Scientist: How does an antibody grip a surface of charged side chains, amides and exposed backbone, all of which water already satisfies? That is the problem at this site on a STAS domain-containing protein from Gallaecimonas.

Target: MERISLPQRLTVAQTPELWGSWKGFQKQELVVDVKDVHQVDVAGLQLLLKLKLANQLTWEAHSDALYQAASLAGVEAMLALPGQQEGQS

Starting antibody Fv: VH: EVQLVESGGGLVQPGGSLRLSCAASGLTDNNDHMRWVRQAPGKGLEWVSLINNTGQTDYADSVKGRFIISRHNSKNILYLQMNSLRAEDTAVYFCARLFVRTNREVWGQGTAVTVSA VL: DIQLTQSPSFLSASVGDRVTITCRASQGINKFLAWYQQKPGRAPKLLIYAASNLQSGVPSRFSGSGSGTVFTLTISSLQPEDFATYYCQQRYRLPLTFGQGTKLEIK

The two are predicted to dock like this:
């Protein structure tokens, strides 16, 4: 499986470079490690949604910032992000 | 150690349905991609379906629209609902789990499905 | 879909022989190829993942190599327990696919 580690910042400032790297992933099994994420905006969330829609994506670890941003934007269920308890297992 | 046990196989007429189960014991990690693989008598291995821990699924073209994979996370059971069964679905069905962090893979011993009149 | 073709389909060999099985992919799959051993009436057993990584508990006489489109499984000195059918599988892109198998029998 291909493994991706997310940067600390997942905002509009980072999305052009990340998209350049990620848009080639199609129909793959991916593992995305979120442990370092501290800052997220809507552009970052949309990029993750697009990655998940094109691939079989599983999350590793937990990020409060990512979970809370996804919940506020109404996309937490679509991403299927683990909660605090789920991230520990 | 992780062990997988399939059940629910049997003899069924064409057009019928069966539900296969795969129960896991000894799990230490639930972050996995789970799969069904089948083997017709005297033939090779064929991937059938997968489901991952975020609930995404995929299927071989030969079973799309007829088979439904699902999982019960708290019971650690993988399911395969097989509908509109055909003679060519006759096979031993194996479940397998690929653990994401370690690349470890565990297989069950299989359950036999026979589709004949 | 990515097709995998194994050669040979059938191989007869003696205990102690060195054996090589080839798997060819219809398009590049990087290193995302696995090798399985299967004995009659048994589940497949993973031997090699990511082209060359030996799974825990697999004897060191098994090795894998290759990348891109051509991959090999080598058994350096056959043992009686190695007579089985061997399958390659690509894990690069869905749908997952297997080679047709190579049956290895005692001579």
């Amino acid at each position: 499986m291909e493994r991706i580690s997310l940067p600390q910042r997942l905002t509009v400032a980072q999305t052009p470079e990340l998209w350049g790297s990620w848009k080639g992933f199609q129909k793959q099994e991916l593992v995305v490690d979120v442990k370092d994420v501290h800052q997220v905006d809507v552009a970052g969330l949309q990029l993750l949604l697009k990655l998940k829609l094109a691939n079989q994506l599983t999350w590793e670890a937990h990020s409060d910032a990512l979970y809370q941003a996804a919940s506020l934007a109404g996309v937490e269920a679509m991403l299927a992000l683990p909660g605090q308890q789920e991230g520990q297992s | 150690e992780v062990q997988l046990v399939e059940s629910g196989g049997g003899l069924v007429q064409p057009g019928g349905s069966l539900r296969l189960s795969c129960a896991a014991s000894g799990l230490t990690d639930n972050n996995d991609h789970m799969r069904w693989v089948r083997q017709a008598p005297g033939k090779g291995l064929e991937w059938v379906s997968l489901i991952n821990n975020t609930g995404q699924t995929d299927y071989a073209d030969s079973v799309k629209g007829r088979f439904i994979i699902s999982r019960h996370n708290s019971k650690n059971i993988l399911y395969l609902q097989m509908n509109s069964l055909r003679a060519e679905d006759t096979a031993v069905y194996f479940c397998a789990r690929l653990f994401v962090r370690t690349n470890r893979e565990v297989w069950g011993q299989g359950t036999a499905v026979t589709v004949s009149a | 879909d990515i097709q995998l073709t194994q050669s040979p389909s059938f191989l007869s060999a003696s205990v102690g022989d060195r054996v090589t099985i080839t798997c060819r992919a219809s398009q590049g799959i990087n290193k995302f190829l696995a090798w399985y051993q299967q004995k009659p009436g048994r589940a497949p057993k993973l031997l090699i993942y990511a082209a060359s990584n030996l799974q825990s508990g697999v004897p060191s006489r098994f090795s894998g190599s290759g990348s891109g489109t051509v991959f090999t499984l080598t058994i350096s000195s056959l043992q009686p327990e190695d007579f089985a059918t061997y399958y390659c599988q690509q894990r690069y892109r869905l749908p997952l696919t297997f080679g047709q198998g190579t049956k290895l029998e005692i001579k």

Colleague: It has to replace that water with well-placed polar partners. Every structure and outcome here is computed, so binding is predicted rather than measured. Numbering is sequential along each chain, and the best design so far is the reference.

Scientist: Take heavy His33→Tyr with heavy Asn52→Thr. His33 lies against target Met1 and hydrogen-bonds to Glu29 and Thr58, while Asn52 bonds to target Gln56.

Colleague: The pair is expected to reduce affinity sharply, and no reliable pose emerges. Tyrosine may be too long for histidine's bonds, but either mutation could be responsible.

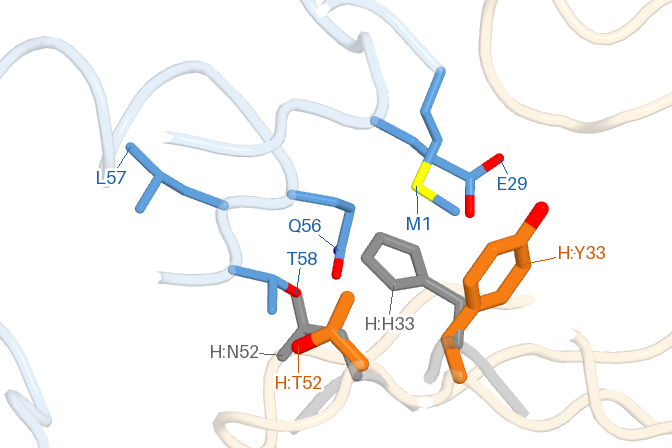
Heavy His33→Tyr and Asn52→Thr overlaid on the reference pose near target Glu29, Gln56 and Thr58, with old side chains gray, new ones orange and target residues blue. Throughout, dashed lines are the polar contacts of just the one model drawn; some don't hold up in repeat predictions, and the text doesn't count them.

Scientist: What about heavy Asn103→Arg with light Asn30→Arg? Neither asparagine has a steady contact.

Colleague: Together they are expected to enhance affinity, and become the reference. Light Arg30 forms a salt bridge with target Glu2, while heavy Arg103 sits near the like-charged target Arg3. The bridge may outweigh that repulsion, though neither mutation is tested alone.

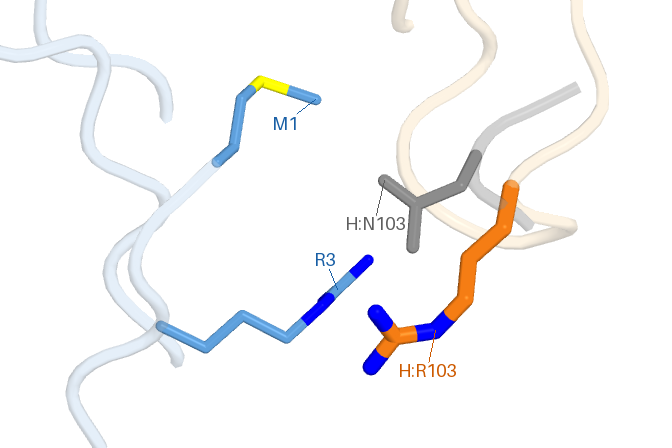
Heavy Asn103→Arg beside target Met1 and Arg3.

Scientist: Light Arg93 bonds to the backbone of target Gln26 and rests against Lys27. What does Arg93→Asn do?

Colleague: It is expected to reduce affinity, so arginine stays. Asparagine keeps the backbone bond but loses Lys27, probably because it is too short to lie along that residue.

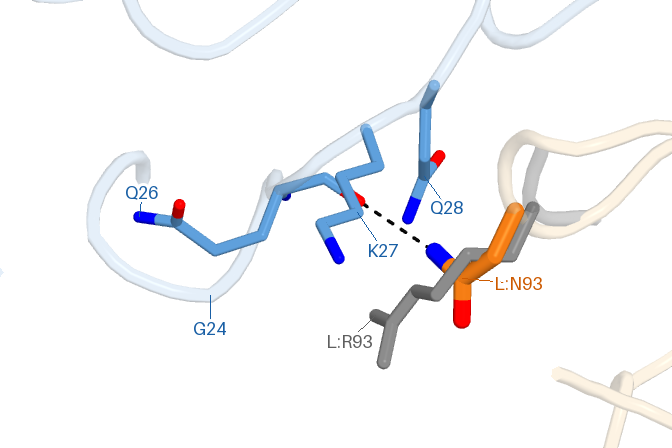
Light Arg93→Asn with target Gly24, Gln26, Lys27 and Gln28.

Scientist: And light Tyr92→Arg, where the tyrosine bonds to target Gln28 through its own backbone?

Colleague: Enhanced affinity is expected, and this becomes the reference. Arginine's flexible, donor-rich side chain now bonds to Gln28, which may explain the gain. Heavy Val100 also reaches target Glu60, although the Glu2 salt bridge goes, as do the contacts of heavy Leu98 with Met1 and light Arg93 with Lys27.

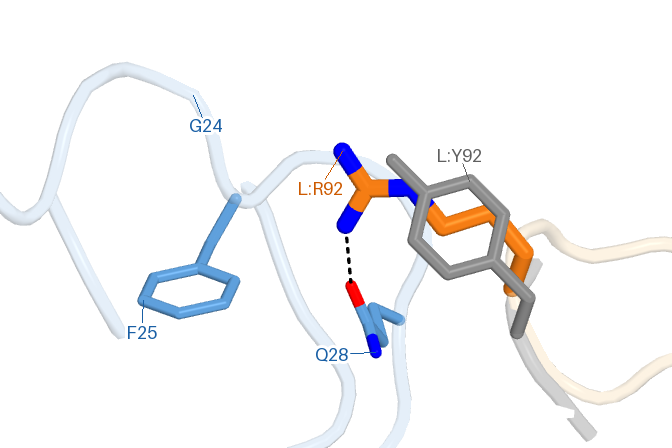
Light Tyr92→Arg with target Gly24, Phe25 and Gln28.

Scientist: Suppose we combine heavy His33→Arg and Asn52→Phe. His33 bonds to target Glu29 and Thr58 and touches Met1 and Gln56; Asn52 bonds to that glutamine and touches Thr58.

Colleague: We should expect a steep reduction in affinity, with no trustworthy pose. Both replacements are bulkier and may crowd the target's strand, and phenylalanine's ring cannot replace the amide's bond.

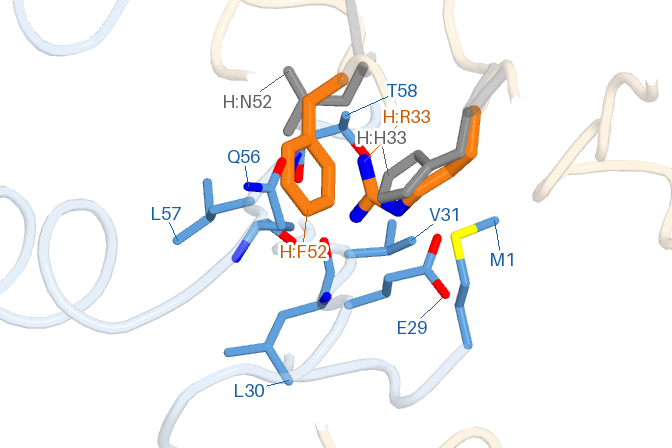
Heavy His33→Arg and Asn52→Phe overlaid on the reference pose near target Glu29, Gln56 and Thr58.

Scientist: Heavy Arg35 makes a salt bridge with target Glu29. How does Arg35→Phe fare?

Colleague: This mutation alone is expected to reduce affinity greatly, and the pose becomes uncertain. Presumably it leaves the carboxylate shielded from water without a countercharge.

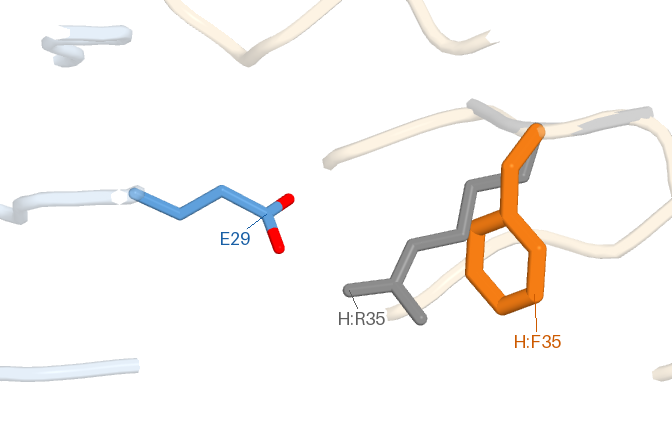
Heavy Arg35→Phe overlaid on the reference pose beside target Glu29.

Scientist: Consider light Arg93→Lys with Leu94→Gly. Arg93 bonds to the backbone of target Gly24 and Gln26. Leu94 shares a backbone-to-backbone bond with Lys27 and leans on it and target Gln56.

Colleague: Affinity is expected to fall a long way, with no dependable pose. Lysine keeps the charge but lacks arginine's spread of donors, while glycine removes packing and may loosen the loop. Their effects cannot be separated.

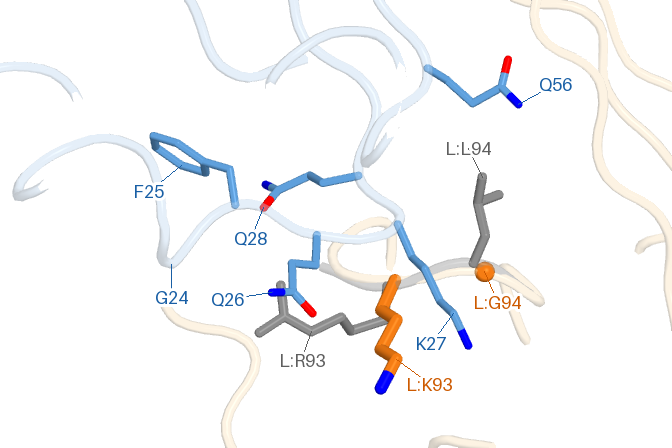
Light Arg93→Lys and Leu94→Gly overlaid on the reference pose near target Gly24, Gln26, Lys27 and Gln56.

Scientist: Heavy Thr57 bonds through its backbone to target Gln56. What comes of Thr57→Asn?

Colleague: It is expected to enhance affinity and is carried forward. The backbone bond persists, while heavy Asn52 loses its bond to target Gln56 and heavy Thr54 its side-chain bond to Lys52. These contacts do not explain the gain.

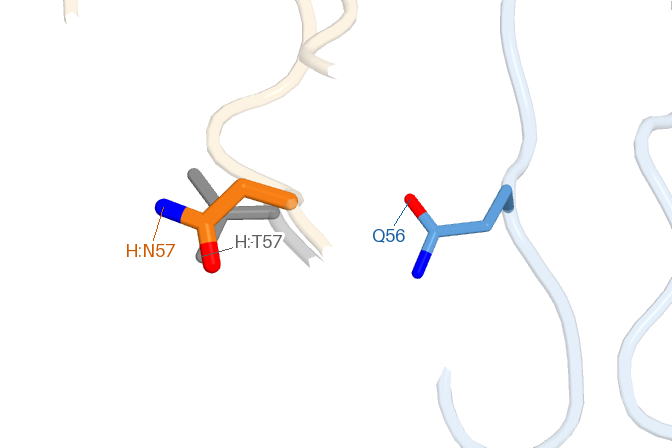
Heavy Thr57→Asn beside target Gln56.

Scientist: What of heavy Thr54→Ser? The threonine touches target Lys52, Thr58 and Ala80, with backbone-mediated bonds to Lys52 and Leu57.

Colleague: Affinity is expected to stay about the same, so the reference stands. Serine keeps only a bond to Lys52, but heavy Gln56 gains one to that lysine and heavy His33 touches target Gln56. The gains and losses may cancel.

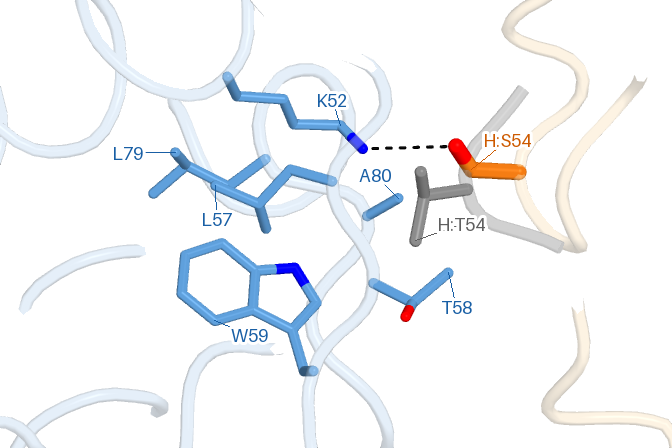
Heavy Thr54→Ser with target Lys52, Leu57, Thr58 and Ala80.

Scientist: Heavy Asn31 bonds to the backbone of target Trp59. And with Asn31→Ser?

Colleague: Reduced affinity is expected, and asparagine remains. Serine makes no lasting contact, probably for lack of reach. Heavy Val100 trades target Glu60 for Met1, and heavy Asn52 regains its bond to target Gln56, evidently without compensating.

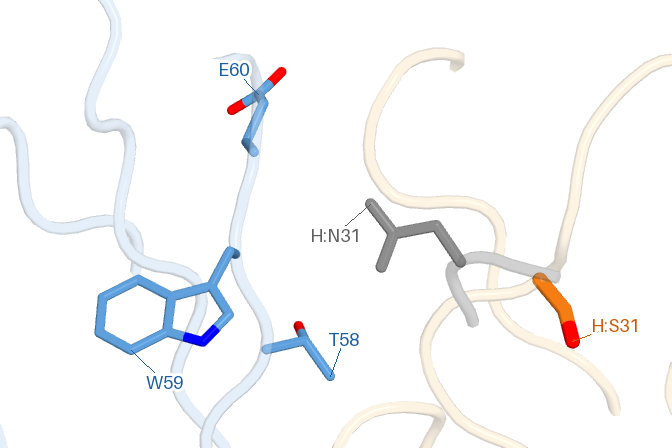
Heavy Asn31→Ser with target Thr58, Trp59 and Glu60.

Scientist: Light Leu96 only grazes target Glu29. Does Leu96→Val matter?

Colleague: It is expected to reduce affinity, so leucine stays. Valine grazes Glu29 too, but light Phe32 loses contact with target Gln28. Leucine may help by supporting the neighbouring loops.

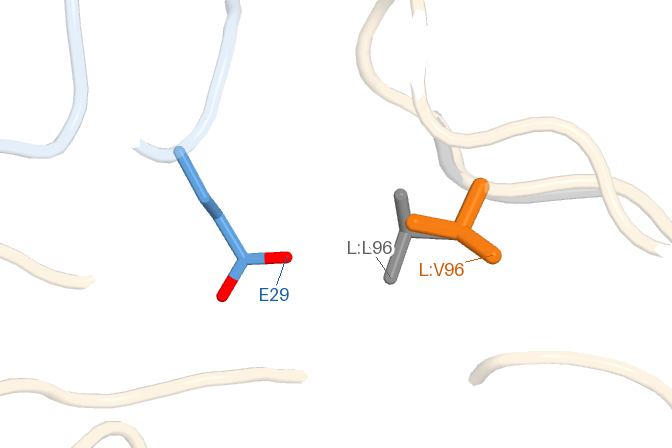
Light Leu96→Val beside target Glu29.

Scientist: Now heavy Leu50→Thr with light Leu94→Pro. Leu50 sits against target Glu29 and Gln56; Leu94 has its backbone bond to Lys27 and contacts with Lys27 and Gln56.

Colleague: A large reduction in affinity is expected, and no convincing pose appears. Proline has no backbone NH to donate and threonine offers less nonpolar surface, so either could undermine the fit around target Gln56.

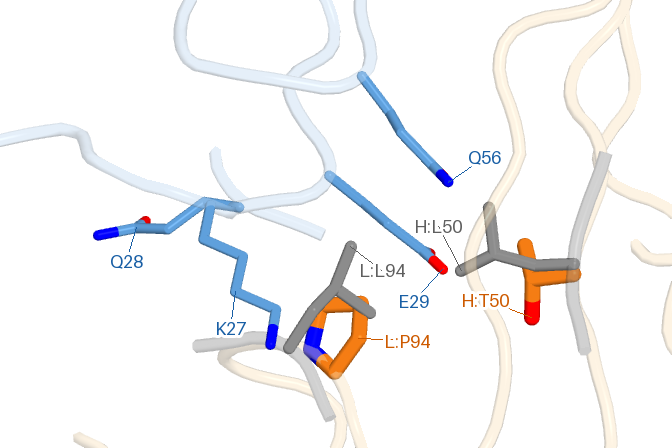
Light Leu94→Pro and heavy Leu50→Thr overlaid on the reference pose near target Lys27, Glu29 and Gln56.

Scientist: What if heavy Met34→Ser accompanies heavy Thr54→Ser? Met34 has no steady target contact, and Thr54 still meets target Lys52, Leu57, Thr58 and Ala80.

Colleague: The combination is expected to enhance affinity and becomes the reference. Ser54 and heavy Gln56 bond to Lys52, as before. Since Thr54→Ser alone is neutral, Ser34 seems to contribute, by itself or jointly. It makes no steady target contact, so it may act by adjusting the loop carrying His33.

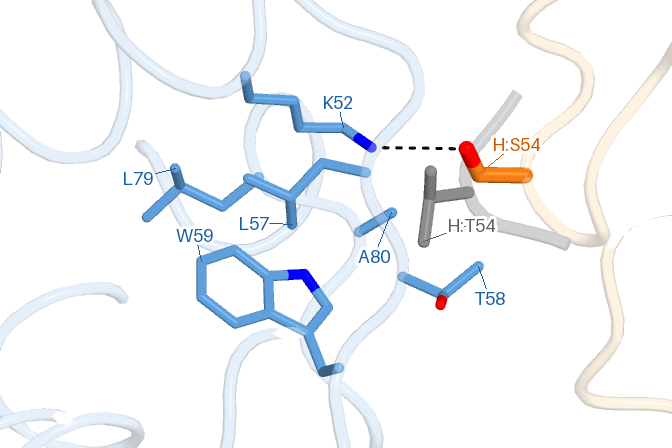
Heavy Thr54→Ser with target Lys52, Leu57, Thr58 and Ala80.

Scientist: How about heavy His33→Gly? The histidine still touches target Met1 and bonds to Glu29 and Thr58.

Colleague: That is expected to reduce affinity severely. Glycine only brushes Thr58, and the bonds from heavy Asn31 to Trp59 and heavy Ser54 to Lys52 disappear, despite new ones to the target's backbone. With the tyrosine and arginine variants, this suggests that histidine's size and bonding geometry both count.

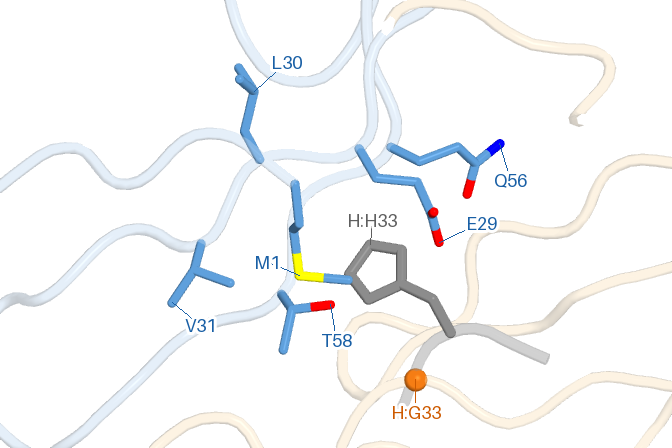
Heavy His33→Gly with target Met1, Glu29 and Thr58.

Scientist: Take heavy Asp58→Phe with light Arg93→Thr. Asp58 hardly reaches target Gln56, while Arg93 bonds to the backbone of Gly24 and Gln26.

Colleague: Here affinity is expected to drop substantially. Phe58 settles against target Gln56, but Thr93 merely skims Gln26 and Lys27, and several heavy-chain contacts rearrange. Losing arginine's reach would fit the asparagine result, though phenylalanine may share the blame.

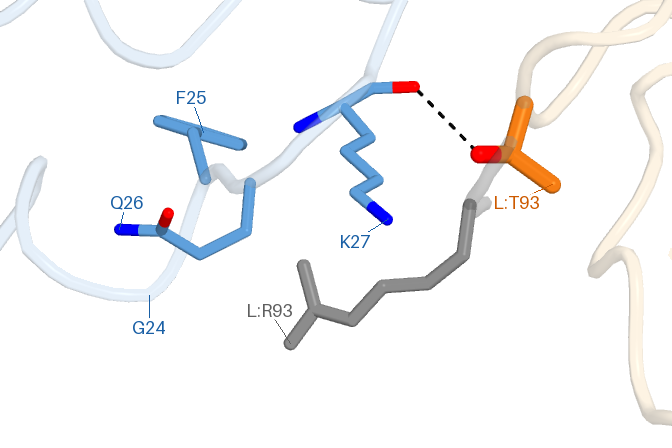
Light Arg93→Thr with target Gly24, Phe25, Gln26 and Lys27.

Scientist: And heavy Gln56→Thr with heavy Val100→Met? The glutamine bonds to target Lys52 and the backbone of Lys52, Asn55 and Leu57. Val100 touches Val31 and Glu60 and bonds through its backbone to Arg3.

Colleague: These mutations are expected to reduce affinity markedly. Thr56 bonds only to target Gln56, and Met100 adds contact with Thr58 but loses the Arg3 bond. Heavy Asn31 also releases Trp59. Threonine probably cannot span glutamine's network, but this step isolates neither mutation.

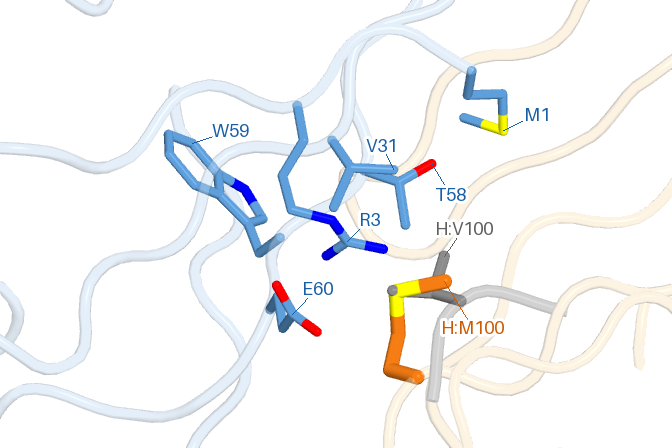
Heavy Val100→Met with target Arg3, Val31, Thr58 and Glu60.

Scientist: Which design comes out best overall?

Colleague: The one with heavy Met34→Ser, Thr54→Ser, Thr57→Asn and Asn103→Arg, plus light Asn30→Arg and Tyr92→Arg. It is expected to enhance affinity greatly over the start, and its modelled interface is confident.

Its sequence: VH: EVQLVESGGGLVQPGGSLRLSCAASGLTDNNDHSRWVRQAPGKGLEWVSLINNSGQNDYADSVKGRFIISRHNSKNILYLQMNSLRAEDTAVYFCARLFVRTRREVWGQGTAVTVSA VL: DIQLTQSPSFLSASVGDRVTITCRASQGIRKFLAWYQQKPGRAPKLLIYAASNLQSGVPSRFSGSGSGTVFTLTISSLQPEDFATYYCQQRRRLPLTFGQGTKLEIK

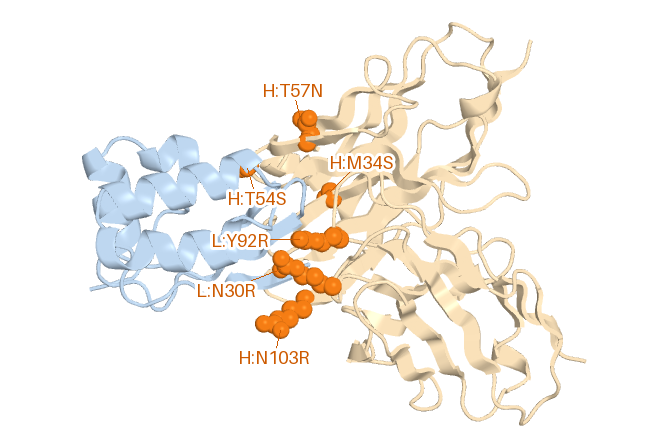
The whole final complex, with the target pale blue, the binder pale orange and side chains that differ from the start as orange spheres.

Scientist: So what does this target want from a binder?

Colleague: The predictions favor a polar centre, with heavy Arg35 countering target Glu29 and heavy His33 bridging Glu29 and Thr58. Around it, they favor side chains long enough to bond to exposed target backbone: heavy Asn31 at Trp59, light Arg93 at Gly24 and Gln26, and light Arg92, which meets Gly24 as well as Gln28. Leucine is preferred at light 96, and either small hydroxyl side chain serves at heavy 54.

On weaker evidence from paired mutations, they favor amides at heavy 52 and 56, valine at heavy 100, and leucines at heavy 50 and light 94 flanking target Gln56. What they disfavor is removing Glu29's countercharge, resizing heavy His33, shortening the side chains that reach the target's backbone, or putting glycine or proline at light 94.